The target is the phosphogluconate repressor HexR, an RpiR-family protein from Gammaproteobacteria; the sequence shown may be one domain of it.

Target sequence: MNMLEKIQSRLEHLSKSERKVAEVILATPAQAIHSSIAALALEAGVSEPTVNRFCRSLETRGFPDFKLHLAQSLAHGTLYVNRQRR

Starting nanobody sequence: QVQLQESGGGLVQAGGSLRLSCAASGSFDSILRMGWYRQAPGKEREFVATIWDDGSTTYADSVKGRFTISRDNAKNTVYLQMNSLKPEDTAVYYCAVVVLYRGPVALIYAYWGQGTQVTVSS

Predicted starting complex, target first:
């Protein structure tokens, strides 16, 4: 399961604050790979600990590890959850 | 599908004001967030402001106190009031909308406008 699909499948199980992080990442996943934790927290309106808690709930070791998994998912293209209506 | 129509860009003198709007139309169950991003030539796209479905707002530090985001839920429209404009605010401004589709599994998708140019002359 790629990271984008994992995030979508977990939306109903995230806290309110963690869901804001998910919504930002799902909106701009390529940009999220290049974001600092501070920039992501600011955009989501949450604390940096909340971003790290989100990453751990997705079974990653923190934000740098989460970004690696997200980048791997985007590199595989055909496996990402972003199946925009076409 | 969701279509976004942006308007309100243009040329303005430093210190001036502009108001951007972005209307969302199409099929969706609810709009979770609406926001603005901008991209200057040769730079990466950057976050400007977002308004959430509960009415709360977040702003990039570079625009706090000068820009105000608001939404009209009846029209599915988001606005960005830009005051005290600086040459550094010159960019293409993009509207982004995150919507919810309620089915057996809730899904969210983001949609992007085509962009509107804002140019602030010194």
């Amino acid at each position: 399961m790629n990271m984008l699909e994992k995030i979508q499948s977990r939306l109903e199980h995230l806290s309110k604050s963690e869901r804001k992080v998910a919504e930002v990442i799902l909106a701009t996943p390529a940009q999220a790979i290049h974001s600092s934790i501070a920039a992501l927290a600011l955009e989501a309106g949450v604390s940096e600990p909340t971003v790290n808690r989100f990453c751990r709930s997705l079974e990653t070791r923190g934000f740098p590890d989460f970004k690696l998994h997200l980048a791997q998912s985007l590199a595989h293209g055909t496996l990402y959850v972003n199946r925009q209506r076409r | 599908q969701v279509q976004l129509q942006e308007s309100g860009g243009g040329l303005v003198q430093a210190g001036g004001s502009l108001r951007l709007s972005c209307a969302a139309s199409g099929s969706f169950d609810s709009i979770l967030r609406m926001g603005w991003y901008r991209q200057a030539p040769g730079k990466e796209r950057e976050f400007v402001a977002t308004i959430w479905d509960d009415g709360s707002t977040t702003y990039a530090d570079s625009v706090k106190g000068r820009f105000t985001i608001s939404r009209d839920n009846a029209k599915n429209t988001v606005y960005l009031q830009m005051n005290s404009l600086k040459p550094e605010d010159t960019a293409v401004y993009y509207c982004a909308v995150v919507v919810l589709y309620r089915g057996p599994v809730a899904l969210i998708y983001a949609y992007w406008g085509q962009g509107t140019q804002v140019t602030v002359s010194s």

Every structure and every binding outcome described here is a computer prediction, not a laboratory measurement.

## Mutant 1: Y111H

The mutation replaces Tyr111, in the binder's CDR3, with histidine. In the starting design, which is the first current lead, the tyrosine only grazes the target's Gln84.

After Y111H, the binder is predicted to show parity in affinity with the current lead, which stays as it is. His111 makes no lasting contact with the target. The likely reason is that the tyrosine contributes little here, so exchanging one polar ring for another costs little.

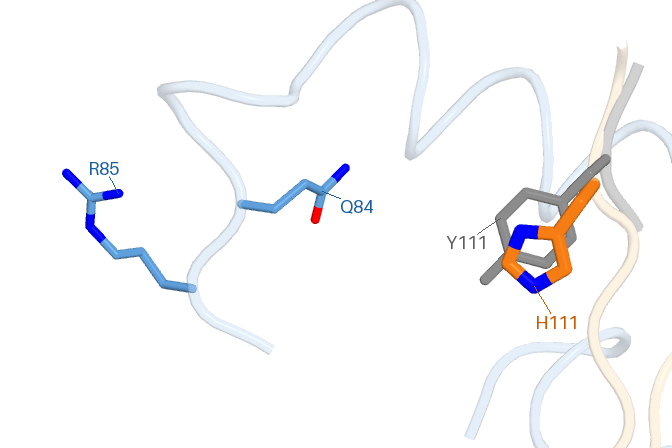
Y111H in close-up, with the old side chain in gray, the new one in orange and the target's Gln84 and Arg85 in blue. In every panel, a dashed line is a polar contact in that particular model; the text counts only contacts that most of the models share.

## Mutant 2: A110V

Ala110, also in CDR3, packs against the target's Ala27. The mutation to valine adds a little greasy bulk at the same spot.

There is reason to expect that A110V makes predicted binding to the target weaker, so alanine stays. Val110 still packs on Ala27, but the changes appear around it: the binder's Arg33 loses its salt bridge with the target's Glu43 and instead hydrogen-bonds to the backbone of Glu23, while Ile108 loses its contact with Leu26. Trp112 picks up Gln84. The lost charge pairing probably outweighs what is gained.

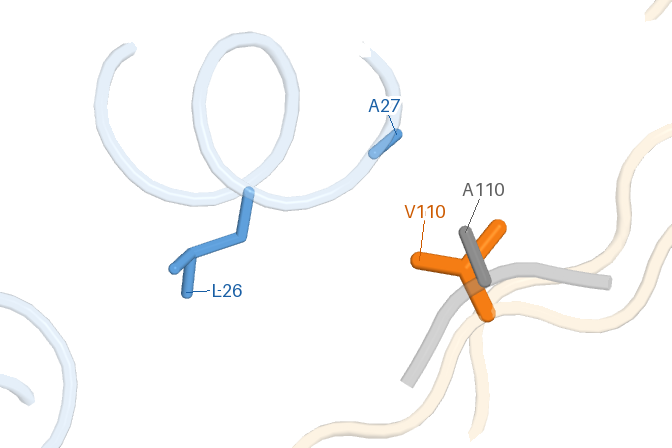
A110V beside the target's Leu26 and Ala27.

## Mutant 3: L32Y

Leu32 sits in CDR1 and packs on the target's Glu23. The mutation puts a larger aromatic side chain, with a hydroxyl, in its place.

If L32Y is tested, it should come out far behind the current lead, according to the prediction, and leucine is kept. The model does not settle on a trustworthy placement for this mutant, so its contacts cannot be read. One plausible reason is that the space leucine fills does not accommodate a bulky ring.

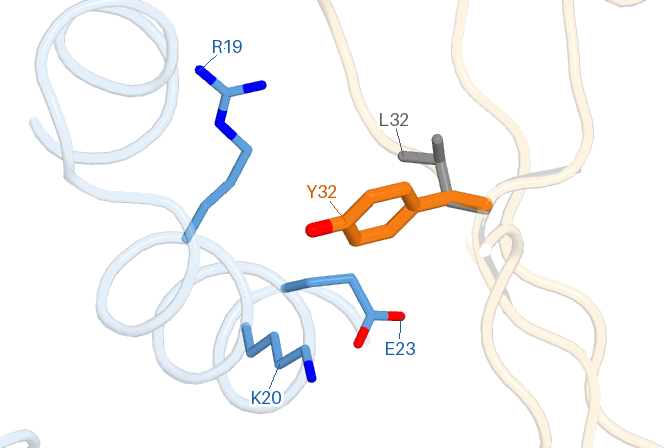
L32Y with the target's Arg19, Lys20 and Glu23.

## Mutant 4: Y59F

Tyr59, in CDR2, lies at the fringe of the interface and just reaches the target's Leu42. The mutation to phenylalanine removes only the hydroxyl.

The predicted binding call for Y59F against the target is no change, and the current lead stands. Phe59 grazes Leu42 just as the tyrosine does. The hydroxyl has no visible partner on the target, which probably explains why its removal goes unnoticed.

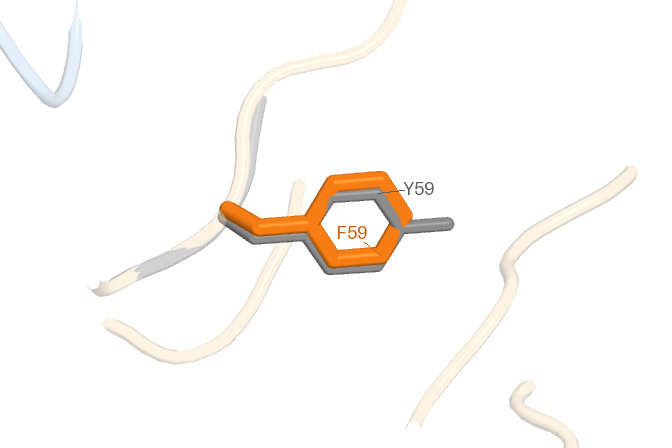
Y59F, where no target residue lies close enough to be drawn.

## Mutant 5: I108L

Ile108, in CDR3, packs on the target's Leu11, Glu23 and Leu26, and its backbone hydrogen-bonds to Gln8. The mutation to leucine keeps the size and greasiness but changes the branching.

After I108L, the binder is predicted to show a gain in affinity over the current lead. The mutation is carried forward, and the design with Leu108 becomes the current lead. The backbone hydrogen bond to Gln8 and the packing on Leu11 and Leu26 remain. Leu108 gives up Glu23, which the binder's Arg33 now packs against. This may be a better division of labor, with the greasy side chain on greasy neighbors and the positive one beside the acid.

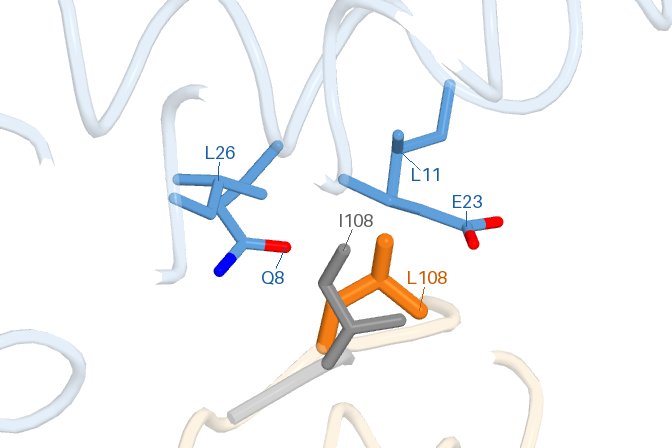
I108L among the target's Gln8, Leu11, Glu23 and Leu26.

## Mutant 6: A106I

Ala106, in CDR3, comes only marginally close to the target's Gln8 and Leu11. The mutation to isoleucine gives it a much longer greasy reach.

There is reason to expect that A106I makes predicted binding to the target neither stronger nor weaker, so alanine stays. Ile106 does find a new contact, packing on the target's Glu12. A greasy side chain against a charged one is probably a poor match, which would explain why the extra contact brings no advantage.

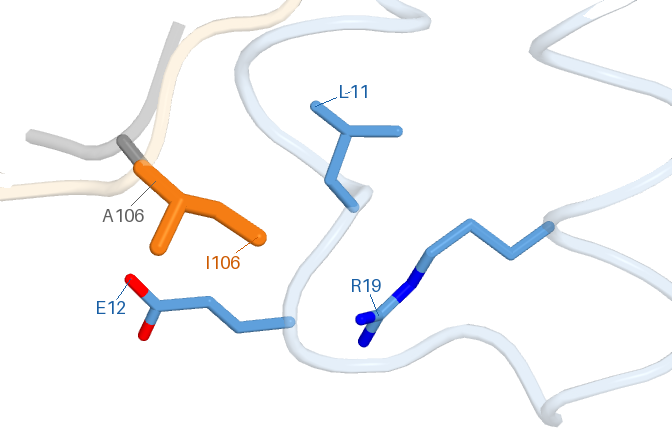
A106I near the target's Leu11, Glu12 and Arg19.

## Mutant 7: L32F

The mutation returns to Leu32 in CDR1, which still packs on the target's Glu23. Phenylalanine brings an aromatic ring without tyrosine's hydroxyl.

If L32F is tested, the prediction is that it should come out far behind the current lead, which keeps its leucine. Again the model gives no dependable placement. Since tyrosine also fares badly here, the hydroxyl alone cannot be the problem; the bulk of the ring is the likelier one.

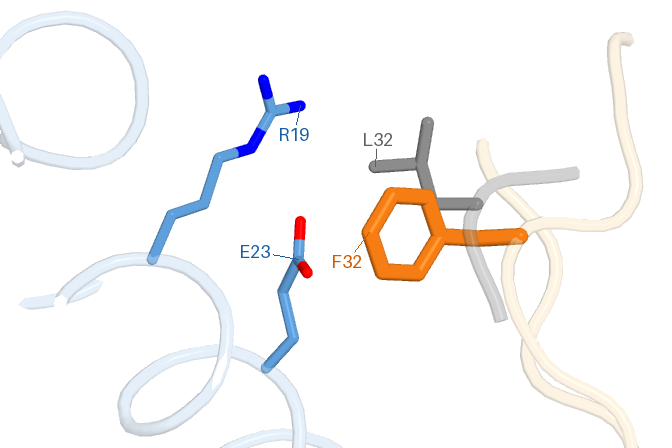
L32F with the target's Arg19 and Glu23.

## Mutant 8: R33L

Arg33, in CDR1, packs on the target's Glu23 and Val24 and forms a salt bridge with Glu43. The mutation to leucine exchanges a positive charge for a greasy side chain.

The predicted binding call for R33L against the target is a large loss, and arginine stays. No reliable pose emerges, so there are no new contacts to compare. The probable reason is that leucine cannot pair with Glu43.

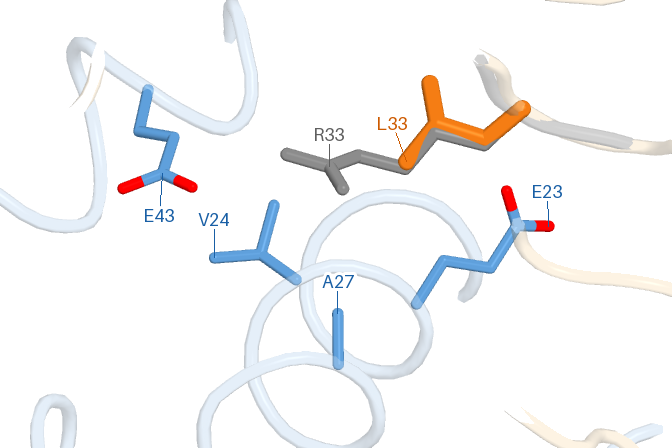
R33L laid onto the earlier design's pose, with the target's Glu23, Val24, Ala27 and Glu43.

## Mutant 9: R33F

The same arginine, with the same packing on Glu23 and Val24 and the same salt bridge to Glu43, now becomes phenylalanine, which is uncharged but large and aromatic.

After R33F, the binder is predicted to show a large loss in affinity relative to the current lead, which is unchanged. The pose is once more too uncertain to interpret. A ring supplies bulk but no charge, so the missing positive charge remains the simplest explanation.

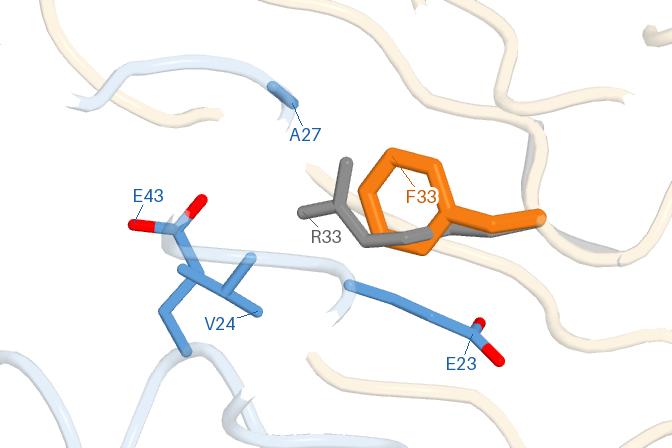
R33F laid onto the earlier design's pose, with the target's Glu23, Val24, Ala27 and Glu43.

## Mutant 10: R33E

Here Arg33 becomes glutamate. The side chain stays charged, but its sign is reversed at a position that faces the target's Glu23 and Glu43.

There is reason to expect that R33E makes predicted binding to the target much weaker, and Arg33 is retained. The model offers no firm placement. A negative side chain near two target glutamates should be repelled rather than paired, which fits the result.

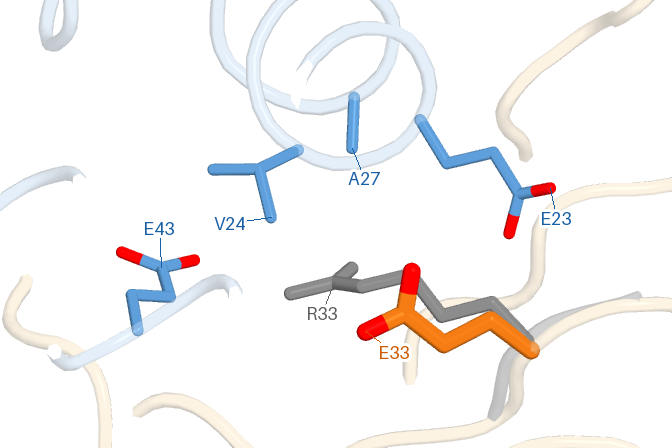
R33E laid onto the earlier design's pose, with the target's Glu23, Val24, Ala27 and Glu43.

## Mutant 11: D54G

Asp54, in CDR2, forms a salt bridge with the target's Lys20. The mutation to glycine removes the side chain altogether.

If D54G is tested, it should come out behind the current lead, by this prediction, so aspartate stays. Gly54 has no settled contact with the target. The loss of a negative charge opposite a lysine is the likely cause.

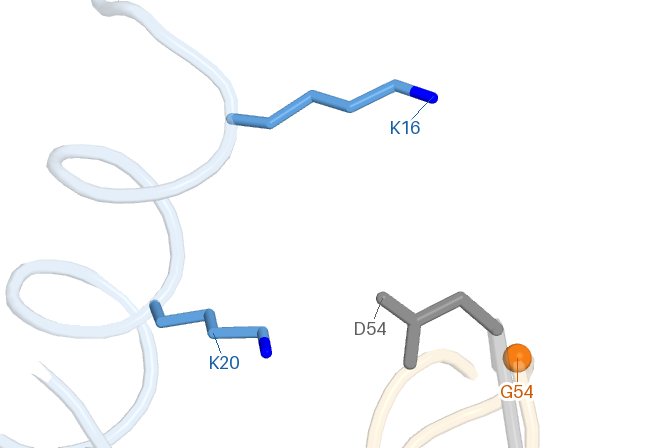
D54G facing the target's Lys16 and Lys20.

## Mutant 12: Y59R

Tyr59, at the fringe of CDR2, still just reaches the target's Leu42. This mutation gives it a long, positively charged side chain.

The predicted binding call for Y59R against the target is no change, and tyrosine remains in the current lead. Arg59 also does no more than graze Leu42. With no acidic partner engaged, the new charge probably has little to act on.

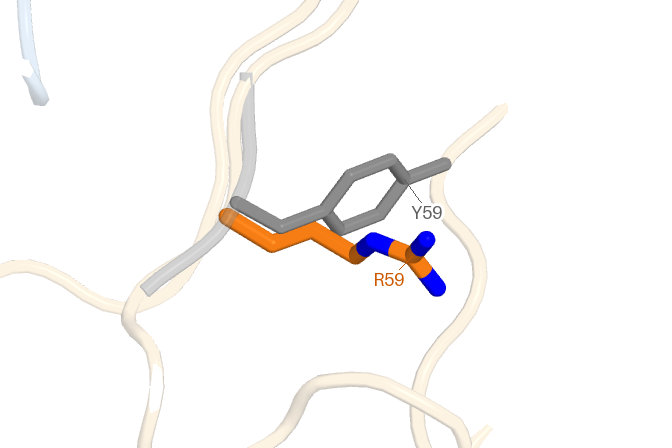
Y59R, where no target residue lies close enough to be drawn.

## Mutant 13: W52F

Trp52, in CDR2, packs on the target's Lys20, Glu23, Val24 and Ala44. The mutation to phenylalanine keeps an aromatic ring but makes it smaller.

After W52F, the binder is predicted to show a gain in affinity over the current lead. The mutation is carried forward, so the current lead now has Phe52 and Leu108. Phe52 keeps Lys20 and Ala44 but lets go of Glu23 and Val24. Nearby, the side chain of Thr58 moves its hydrogen bond from the backbone of Glu43 to that of Leu42. These contacts do not explain the gain.

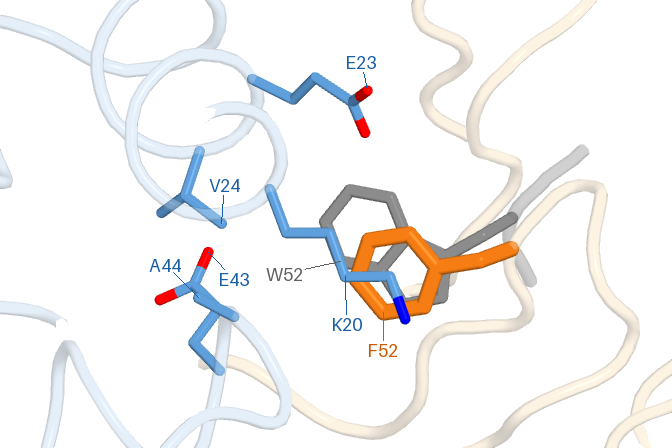
W52F among the target's Lys20, Glu23, Val24, Glu43 and Ala44.

## Mutant 14: D54L

In the current lead, Asp54 packs on the target's Lys16 and forms salt bridges with both Lys16 and Lys20. The mutation replaces it with greasy, uncharged leucine.

There is reason to expect that D54L makes predicted binding to the target weaker, so aspartate is kept. Leu54 finds no stable contact. Other binder contacts go too: Phe52 with Ala44, Ser56 with Lys20, and Thr58 with the backbone of Leu42. Arg33 gains a hydrogen bond to the backbone of Glu43. As with glycine, the missing negative charge beside lysines is the probable reason.

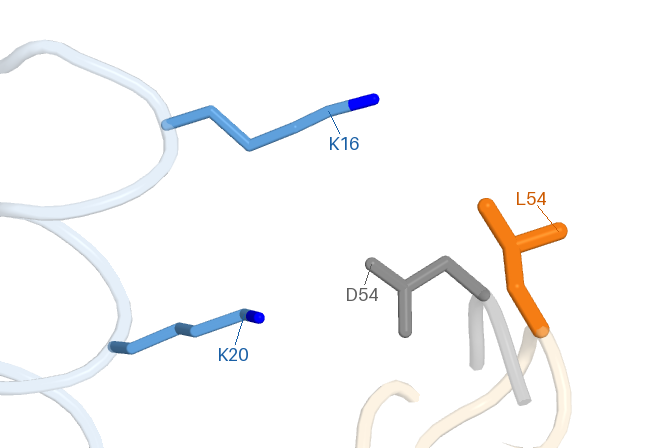
D54L facing the target's Lys16 and Lys20.

## Mutant 15: L107R

Leu107, in CDR3, packs on the target's Gln8. The mutation to arginine lengthens the side chain and gives it a positive charge.

If L107R is tested, the prediction is that it should come out ahead of the current lead. It is carried forward, joining Phe52 and Leu108. Arg107 still packs on Gln8 and adds a salt bridge with the target's Glu5. That new pairing of opposite charges is the likely source of the gain.

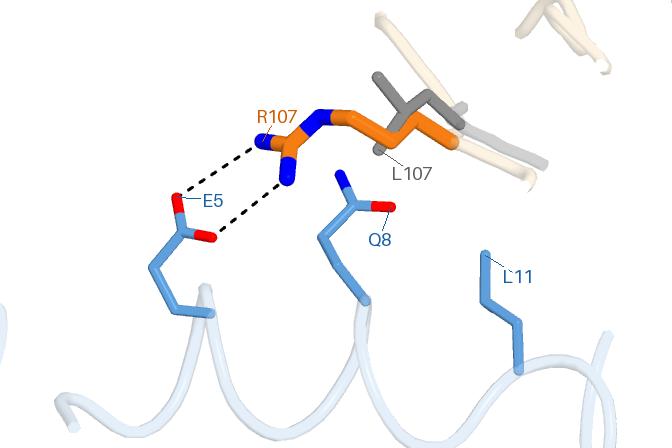
L107R with the target's Glu5, Gln8 and Leu11.

## Mutant 16: T58S

Thr58, in CDR2, hydrogen-bonds through its side chain to the backbone of the target's Leu42 and packs on Glu43 and Gly45. The mutation to serine keeps the hydroxyl and drops a methyl group.

The predicted binding call for T58S against the target is no change, and threonine stays. Ser58 keeps the hydrogen bond but loses the packing, while the binder's Phe52 gains a contact with Glu23. The retained hydroxyl probably does most of what matters here.

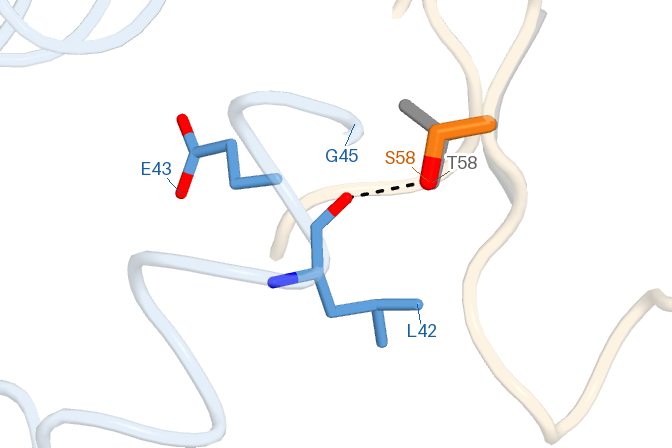
T58S near the target's Leu42, Glu43 and Gly45.

## Mutant 17: L32F

The mutation of Leu32 to phenylalanine is made again, now in the lead that carries Phe52, Arg107 and Leu108. The leucine packs on the target's Glu23, as before.

After L32F, the binder is predicted to show a large loss in affinity relative to the current lead, which keeps Leu32. This time the ring has a readable placement, packing on both Arg19 and Glu23. The contacts therefore do not explain the loss, though a poor fit for the larger ring remains possible.

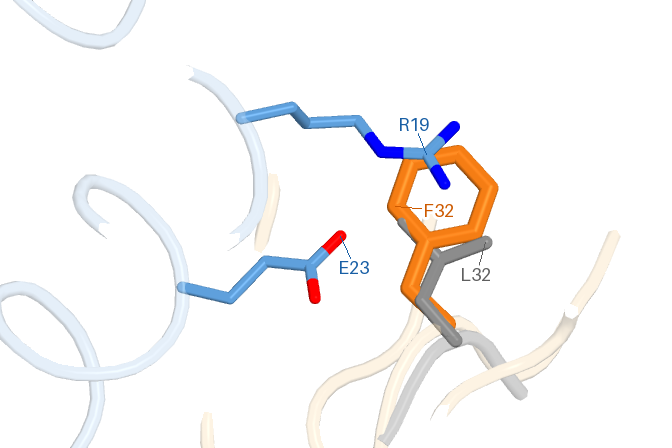
L32F with the target's Arg19 and Glu23, in the later lead.

## The best design

The best design is the lead with I108L, W52F and L107R, and its predicted gain over the starting nanobody is large.

Final nanobody sequence: QVQLQESGGGLVQAGGSLRLSCAASGSFDSILRMGWYRQAPGKEREFVATIFDDGSTTYADSVKGRFTISRDNAKNTVYLQMNSLKPEDTAVYYCAVVVLYRGPVARLYAYWGQGTQVTVSS

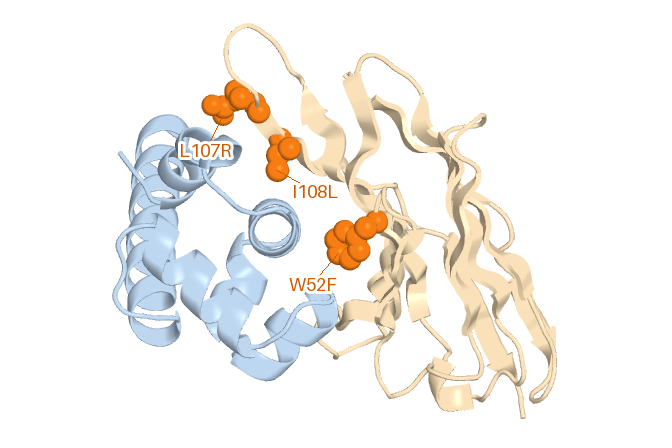
The whole final complex, with the target in pale blue, the binder in pale orange and the side chains that differ from the start as orange spheres.

## What this target wants from a binder

The predictions favor a binder that matches the target's charges around a small greasy core. Position 33 calls for arginine, beside Glu23 and Glu43: leucine, phenylalanine and glutamate all bring large predicted losses. Position 54 favors aspartate, facing Lys16 and Lys20, since both glycine and leucine weaken predicted binding. At position 107, arginine improves on leucine, probably by reaching Glu5.

In the core, leucine is favored over isoleucine at position 108, against Leu11 and Leu26. Position 32 also favors leucine; tyrosine and phenylalanine are both strongly disfavored, for reasons the contacts leave open. Position 110 favors small alanine over valine. At position 52, phenylalanine is favored over tryptophan, though the cause is unclear.

Position 58 accepts threonine or serine, both of which can hydrogen-bond to the target's backbone. Positions 59, 106 and 111 tolerate the changes tried but offer no predicted gain from them. What the predictions advise against is removing or reversing a paired charge, crowding position 110, or placing an aromatic ring at position 32.